The target is a cupin domain-containing protein from Eubacteriales.

Target sequence: MVRYKEKLISSPRPNMLGGEGTAMVTPLFEKGEYRGHARLMSVLTLEPGCTVGEHKHEGEEEFVYILSGNAIYYDNGVQKEMKAGDTAITISGQTHRIDNKGTESLKYLAMVLTYDEA

Starting minibinder sequence: NLARYMRQAKRLRRILRRKPARRMSRREQLRVALQLRSLIQQVQEEGITDPELIQVISEVHSDLYGPI

Folding the sequences together gives this model.
């Protein structure tokens, strides 16, 4: 199945996980359209000044791939910079936070893979 | 149309409060996801930015997909 980009629907998530501003979440496919053990496969869009607050994953892991823009990324408490093409993983028991402190939109692919059935 | 969309959003929220997404079959999850998708699309096409509606939609989205 192909979903063309004009059929993708973005949903606002204000103050996601205690962050600033609104994160726009764009699922690549809806829950129930795929059978793999993932609860999320989405592009996130953060405008300048927007953030996703620090949070911990339990029984799951999250992959992040930067599509465009620049991120200040807190990798289990350690501040790092990421740009287009860079990737990150947060495994169970770890934390992360992502901030757009730049002047351009930040877009990244996020995939949350569950260790158990989902 | 704001009142209609608010009723639709609150109905989806009630469904997910009564039966969490993780306990739904794949077909049940898809049905709820497509209803939410349709609602968001209509709200955005009409340019509705009501903060309460956006908040309820965000809660439904979080209940369905979990934290990010």
């Amino acid at each position: 199945m192909v979903r063309y980009k004009e059929k993708l629907i973005s949903s606002p998530r204000p103050n996601m996980l205690g962050g600033e501003g609104t994160a726009m979440v764009t699922p690549l496919f809806e829950k129930g359209e795929y059978r793999g053990h993932a609860r999320l496969m989405s592009v996130l869009t953060l405008e300048p000044g927007c953030t996703v607050g620090e949070h911990k994953h339990e029984g799951e892991e999250e992959f992040v791939y930067i599509l465009s823009g620049n991120a200040i990324y807190y990798d289990n408490g350690v501040q790092k910079e990421m740009k287009a093409g860079d990737t990150a993983i947060t495994i169970s028991g770890q934390t992360h936070r992502i901030d757009n402190k730049g002047t351009e939109s930040l877009k990244y692919l996020a995939m949350v893979l569950t260790y158990d059935e989902a | 149309n704001l009142a209609r969309y608010m009723r639709q959003a609150k109905r989806l929220r009630r469904i997910l409060r009564r039966k969490p997404a993780r306990r739904m079959s794949r077909r049940e999850q898809l049905r709820v996801a497509l209803q939410l998708r349709s609602l968001i699309q209509q709200v955005q096409e009409e340019g509705i930015t009501d903060p309460e509606l956006i908040q309820v939609i965000s809660e439904v989205h979080s209940d369905l997909y979990g934290p990010i």

All structures and binding effects described here are predicted by computation, not measured.

The first candidate, I40V+S62E, scores about level with the starting design. In the binder's second helix, Val40 is one carbon smaller than isoleucine but still rests against the target's Ile9. In the third helix, Ser62 only grazes the target's Arg13, whereas the longer, negatively charged Glu62 forms a salt bridge with it. That pairing brings no net predicted gain here, and neither replacement is kept.

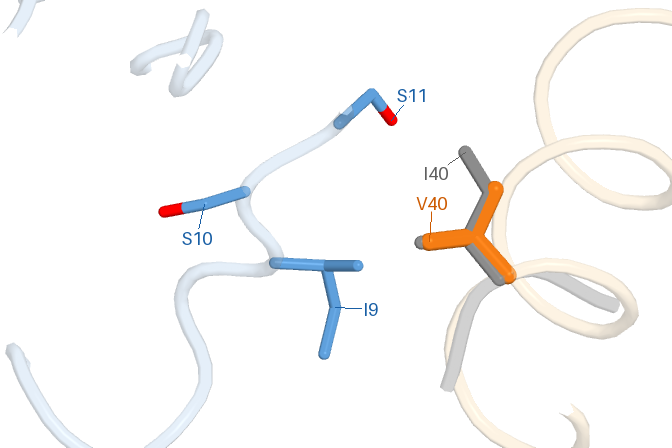
I40V beside the target's Ile9, Ser10 and Ser11, with the old side chain gray, the new one orange and target residues blue. In every panel, a dashed line is a polar contact in that particular model; the text goes by what most predictions agree on, which may be fewer bonds.

With H61F, predicted affinity is higher. The binder's His61, in the third helix, lies against the target's Ser11, Arg13 and Val25 and hydrogen-bonds to Arg13. Phenylalanine cannot make that bond, but it keeps those neighbors and adds the target's Pro27, while the binder's Ser58 picks up a hydrogen bond to Arg13. A nonpolar ring probably suits the valine and proline surface better than polar histidine does. This becomes the best design so far.

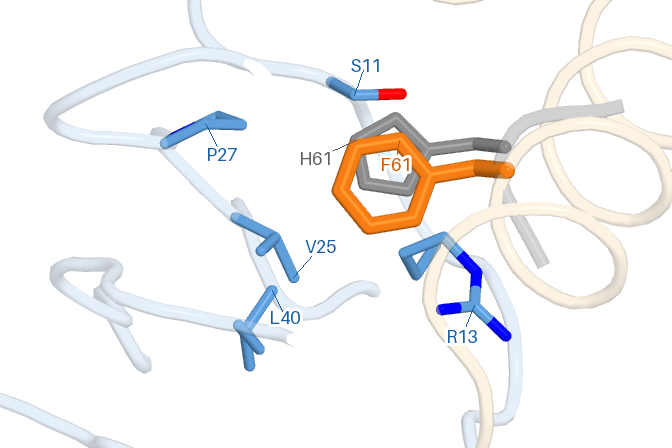
H61F with the target's Ser11, Arg13, Val25, Pro27 and Leu40.

I40V on its own leaves predicted affinity essentially unchanged. Both side chains touch the target's Ile9 and Ser11, so isoleucine's extra carbon appears to contribute little. The binder keeps Ile40.

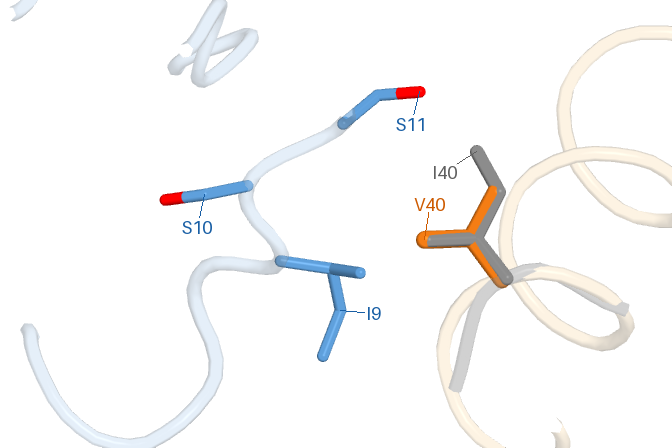
I40V near the target's Ile9, Ser10 and Ser11.

G66W scores far below the best design so far. Gly66, in the binder's C-terminal tail, makes a backbone hydrogen bond to the target's Arg39. Tryptophan instead lies against the target's Leu17, Arg39, Leu40 and Val112, but that bond disappears, as do the links from the binder's Pro67 to Leu17 and Arg39. The tail may need glycine's small size or backbone freedom more than it needs added hydrophobic surface.

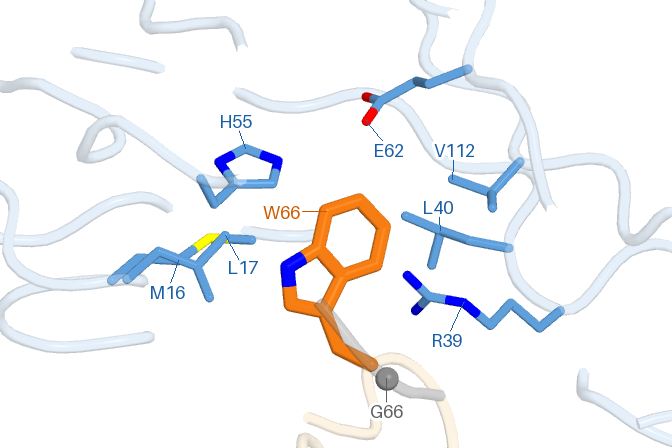
G66W among the target's Met16, Leu17, Arg39, Leu40, His55, Glu62 and Val112.

Predicted affinity is lower for R22F+R26L+I68T. The binder's loop residue 22 has little contact to lose. In the second helix, Leu26 still touches the target's Gly32 but lacks arginine's hydrogen bond to that backbone and its contact with the target's Arg35. At the binder's tip, the smaller, more polar Thr68 keeps the target's Met16 and Leu40 but loses Val25 and Leu44. These losses come together, so their separate costs are unknown.

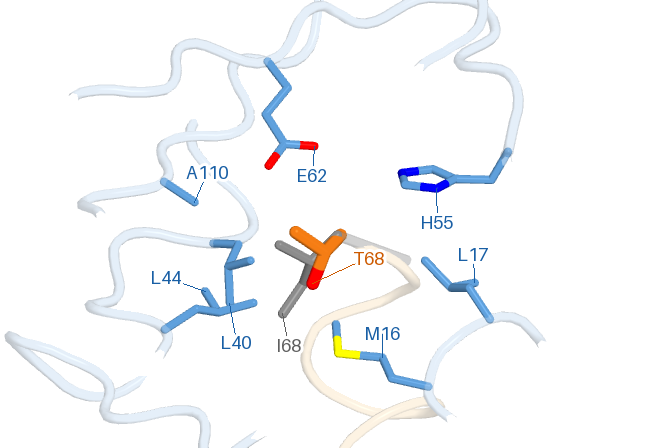
I68T with the target's Met16, Leu17, Leu40, Leu44, His55, Glu62 and Ala110.

L64R brings a large drop in predicted affinity. Leu64, late in the binder's third helix, leans on the target's Lys31 and hydrogen-bonds to it through the backbone. Arginine only brushes the target's Glu30, Lys31 and Arg39, and the binder's Arg26 also loses its hold on the target's Gly32. A positive charge is plausibly unwelcome so close to lysine and arginine, even with a glutamate nearby.

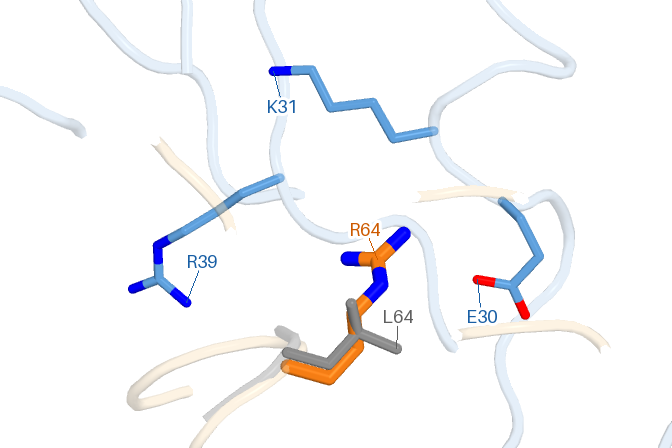
L64R beside the target's Glu30, Lys31 and Arg39.

The candidate L30F+A33V+F61W scores well below the best design so far. In the binder's second helix, Phe30 meets the target's Gly32 and Glu33 just as leucine does, and Val33 makes firmer contact with the target's Glu30. Trp61 reaches the target's Leu40 but loses Ser11 and Pro27, and the binder's Ser58, Leu64 and Tyr65 each give up a contact. The larger ring may unsettle the third helix, although all three replacements add bulk and none is tested alone.

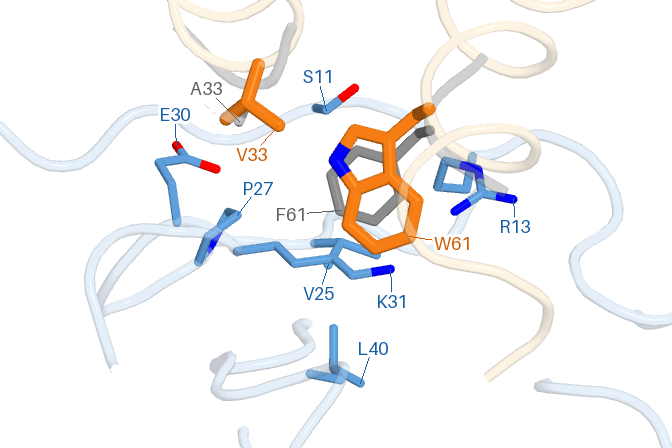
F61W and A33V with the target's Ser11, Arg13, Val25, Pro27, Glu30, Lys31 and Leu40.

For E59D+I68Q, predicted affinity is higher. Residue 59, in the binder's third helix, makes no lasting contact as either acid. Ile68 sits among the target's Met16, Val25, Leu40 and Leu44, whereas polar Gln68 leaves that hydrophobic patch and just grazes the target's Lys31. The binder's Phe61 gains the target's Leu40, but its Leu64 and Pro67 lose contacts. The contacts do not readily explain the gain, though they suggest that the tip need not be buried. Both replacements are carried forward.

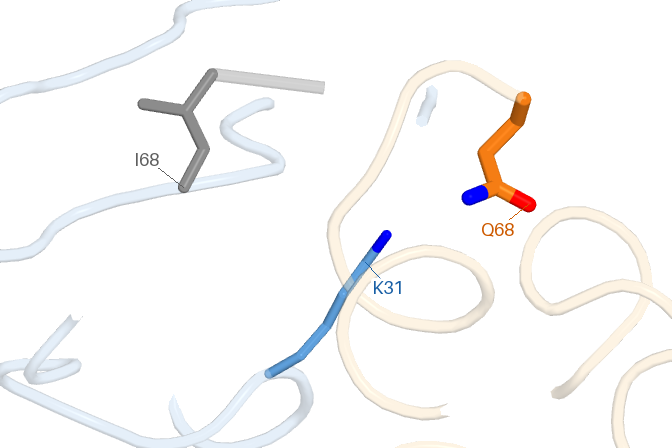
I68Q near the target's Lys31, with the old binder laid onto the new pose.

R22M+F61L+Y65D falls far below the best design so far. Binder residue 22 again has little at stake, but Leu61 retains only the target's Arg13. Tyr65, at the end of the binder's third helix, lies against the target's Pro27, Lys31 and Leu40 and hydrogen-bonds to Glu30, Lys31 and Arg39. Asp65 trades all of this for a salt bridge with Arg13. Removing both aromatic rings probably strips out the core of the interface, though the blame cannot be divided between them.

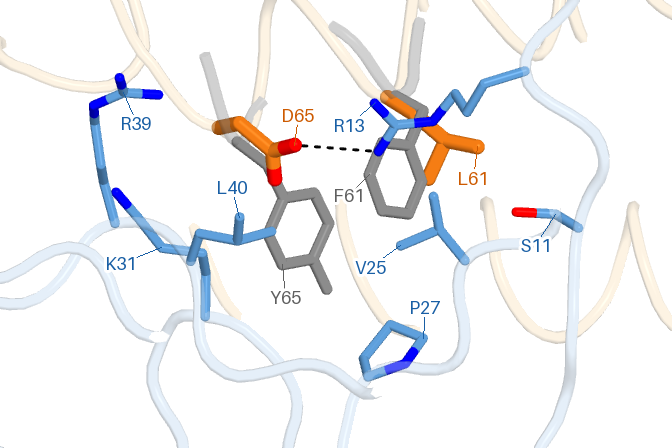
Y65D and F61L with the target's Ser11, Arg13, Val25, Pro27, Lys31, Arg39 and Leu40.

Predicted affinity is much lower with R26Y+R37Y. Both arginines belong to the binder's second helix. Arg26 hydrogen-bonds to the backbone of the target's Gly32, while Arg37 hydrogen-bonds to that of Lys7, touches Ile9 and forms a salt bridge with Glu30. Tyrosine offers neither the charge nor the flexible reach of arginine, which may explain the drop. This candidate cannot be placed reliably on the target, so its new contacts are unknown.

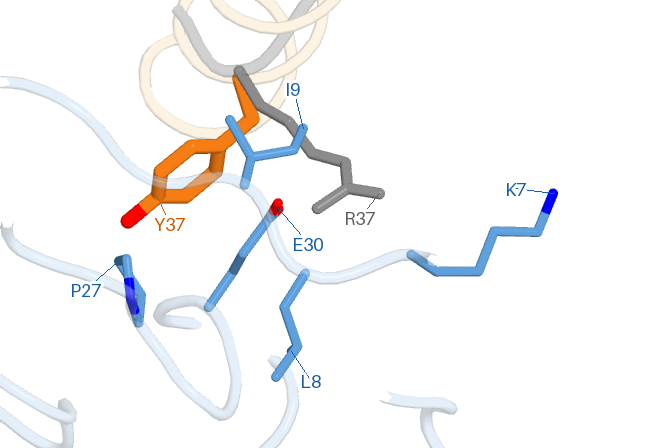
R37Y with the target's Lys7, Leu8, Ile9, Pro27 and Glu30.

I40V+Q44M+S62E scores above the best design so far and takes its place. The binder's Val40 keeps the target's Ile9 and Ser11, and its Glu62 pairs with the target's Arg13. In the second helix, Met44 exchanges glutamine's hydrogen bond to the backbone of the target's Ser10 for nonpolar contact with Pro12. Since the other two replacements were neutral together earlier, methionine is a tempting explanation. The rest of the binder has changed since then, however, so the credit stays with the group.

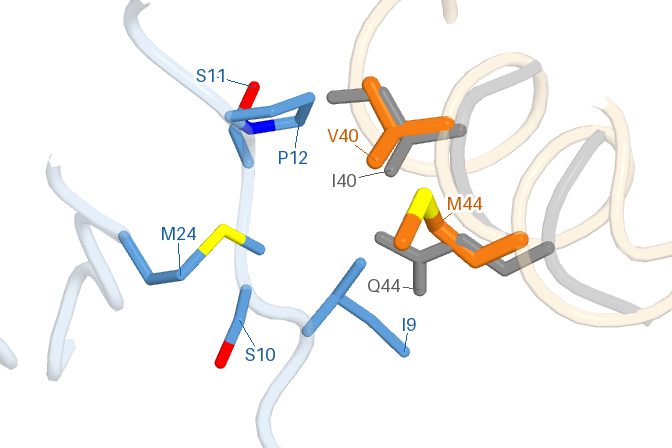
I40V and Q44M along the target's Ile9, Ser10, Ser11, Pro12 and Met24.

With F61H+E62D, predicted affinity is far lower. The binder's Asp62 preserves the salt bridge to the target's Arg13, but His61 touches only that arginine and loses Ser11, Val25, Pro27 and Leu40. The binder's Leu64 also comes away from the target's Lys31. This agrees with the earlier advantage of phenylalanine over histidine, although the shorter acid may contribute.

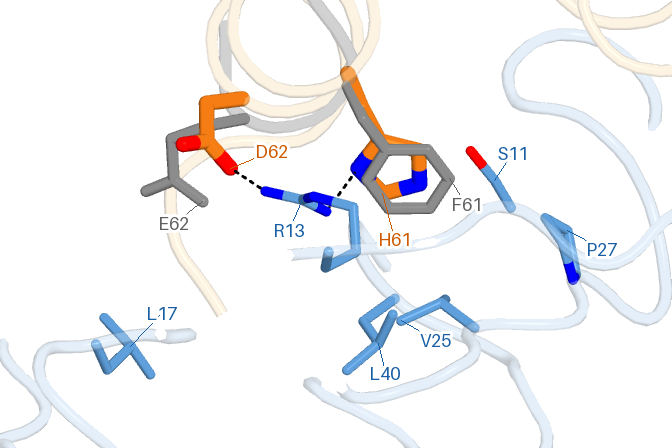
F61H and E62D with the target's Ser11, Arg13, Leu17, Val25, Pro27 and Leu40.

R22K+F61E scores below the best design so far. The binder's Lys22, like arginine, only skims the target's Ala118. Glu61 hydrogen-bonds to the target's Ser11 and stays against Arg13, but gives up Val25, Pro27 and Leu40. The binder's Arg37 also loses its bond to the target's Lys7. A new polar contact seems a poor exchange for covering the hydrophobic patch.

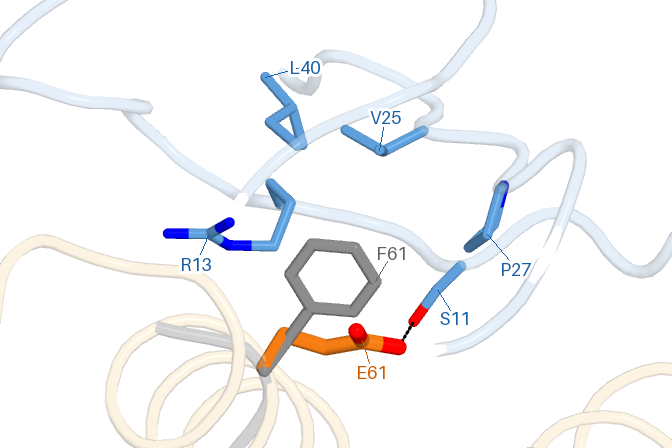
F61E with the target's Ser11, Arg13, Val25, Pro27 and Leu40.

L30F+S58A+E62M lowers predicted affinity sharply. The binder's Phe30 adds the target's Glu30 to its neighbors. Ala58 and Met62 both touch the target's Arg13, and Met62 also reaches Leu17, but the hydrogen bond and salt bridge to Arg13 are gone. Leaving that charged group without these partners is a plausible cost. Phe30 cannot be cleared, since both candidates containing it score poorly.

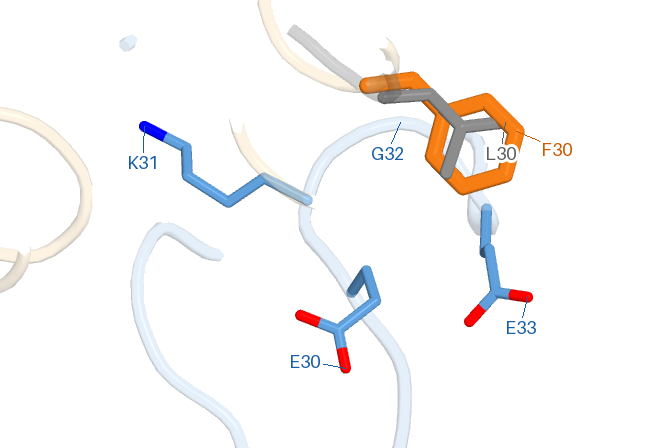
L30F beside the target's Glu30, Lys31, Gly32 and Glu33.

The combination L30R+V40F+I54V scores far below the best design so far. It puts a charge where the binder's Leu30 meets the target's Gly32 and Glu33, and a large ring where Val40 meets Ile9 and Ser11. It also shortens Ile54, which lies in the third helix against the target's Pro12 and Pro14. Crowding at position 40 is conceivable, but the modelled complex is too uncertain to identify a cause.

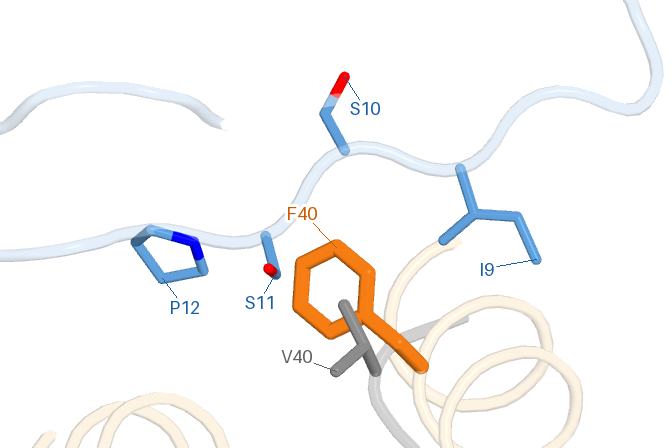
V40F near the target's Ile9, Ser10, Ser11 and Pro12.

For R26A, predicted affinity is lower. Alanine scarcely reaches the target's Gly32, and loses both the hydrogen bond to its backbone and the contact with Arg35. New contacts from the binder's Leu30 to the target's Lys31, and from Ser58 to the target's Pro14, do not make up the difference. This single replacement suggests that Arg26 is worth having despite the like charge of the target's Arg35.

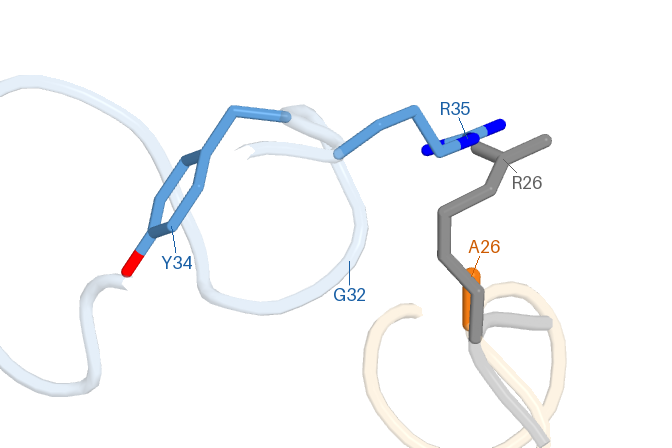
R26A with the target's Gly32, Tyr34 and Arg35.

The best design overall carries I40V+Q44M+S62E on top of H61F and E59D+I68Q. Its predicted affinity is far higher than that of the starting design, and its interface is modelled with confidence.

Final sequence: NLARYMRQAKRLRRILRRKPARRMSRREQLRVALQLRSLVQQVMEEGITDPELIQVISDVFEDLYGPQ

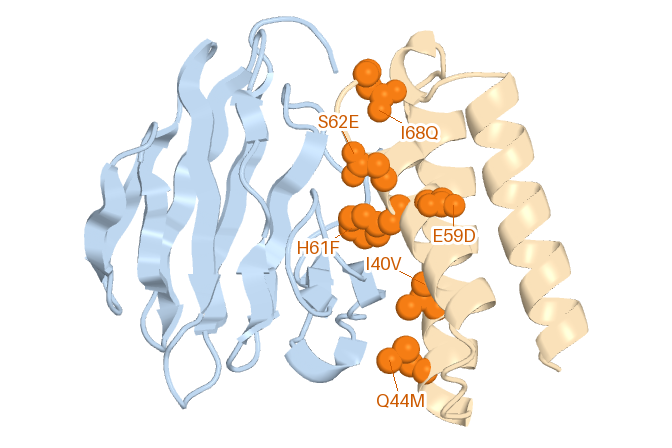
The whole final complex, with the target pale blue, the binder pale orange and side chains that differ from the start as orange spheres.

The predictions favor a binder whose third helix covers the target's Val25, Pro27 and Leu40 and reaches Lys31. Phenylalanine at binder position 61 has the clearest support, as candidates with histidine, leucine, tryptophan or glutamate there all score lower, though mostly alongside other replacements. Next to it, the models favor uncharged Leu64 against the target's Lys31, and Tyr65, which combines a ring with hydrogen bonds. They pair the target's Arg13 with the binder's polar Ser58 and acidic Glu62, although the salt bridge shows no independent benefit.

In the binder's second helix, the predictions favor long, positive hydrogen-bond donors: Arg26 for the backbone of the target's Gly32 and, less certainly, Arg37 for Lys7 and Glu30. Aliphatic side chains complete the modelled interface, with Leu30 on the target's Gly32 and Glu33, valine or isoleucine at 40 on Ile9, and Met44 and Ile54 on Pro12. The binder's tip can be polar and lie away from the target.

The changes to avoid, on these predictions, are arginine at binder position 64, tryptophan in place of Gly66 and trimming Arg26 to alanine. Combinations that remove the rings at 61 and 65, withdraw both polar partners of the target's Arg13 or put aromatic bulk into the second helix are also disfavored.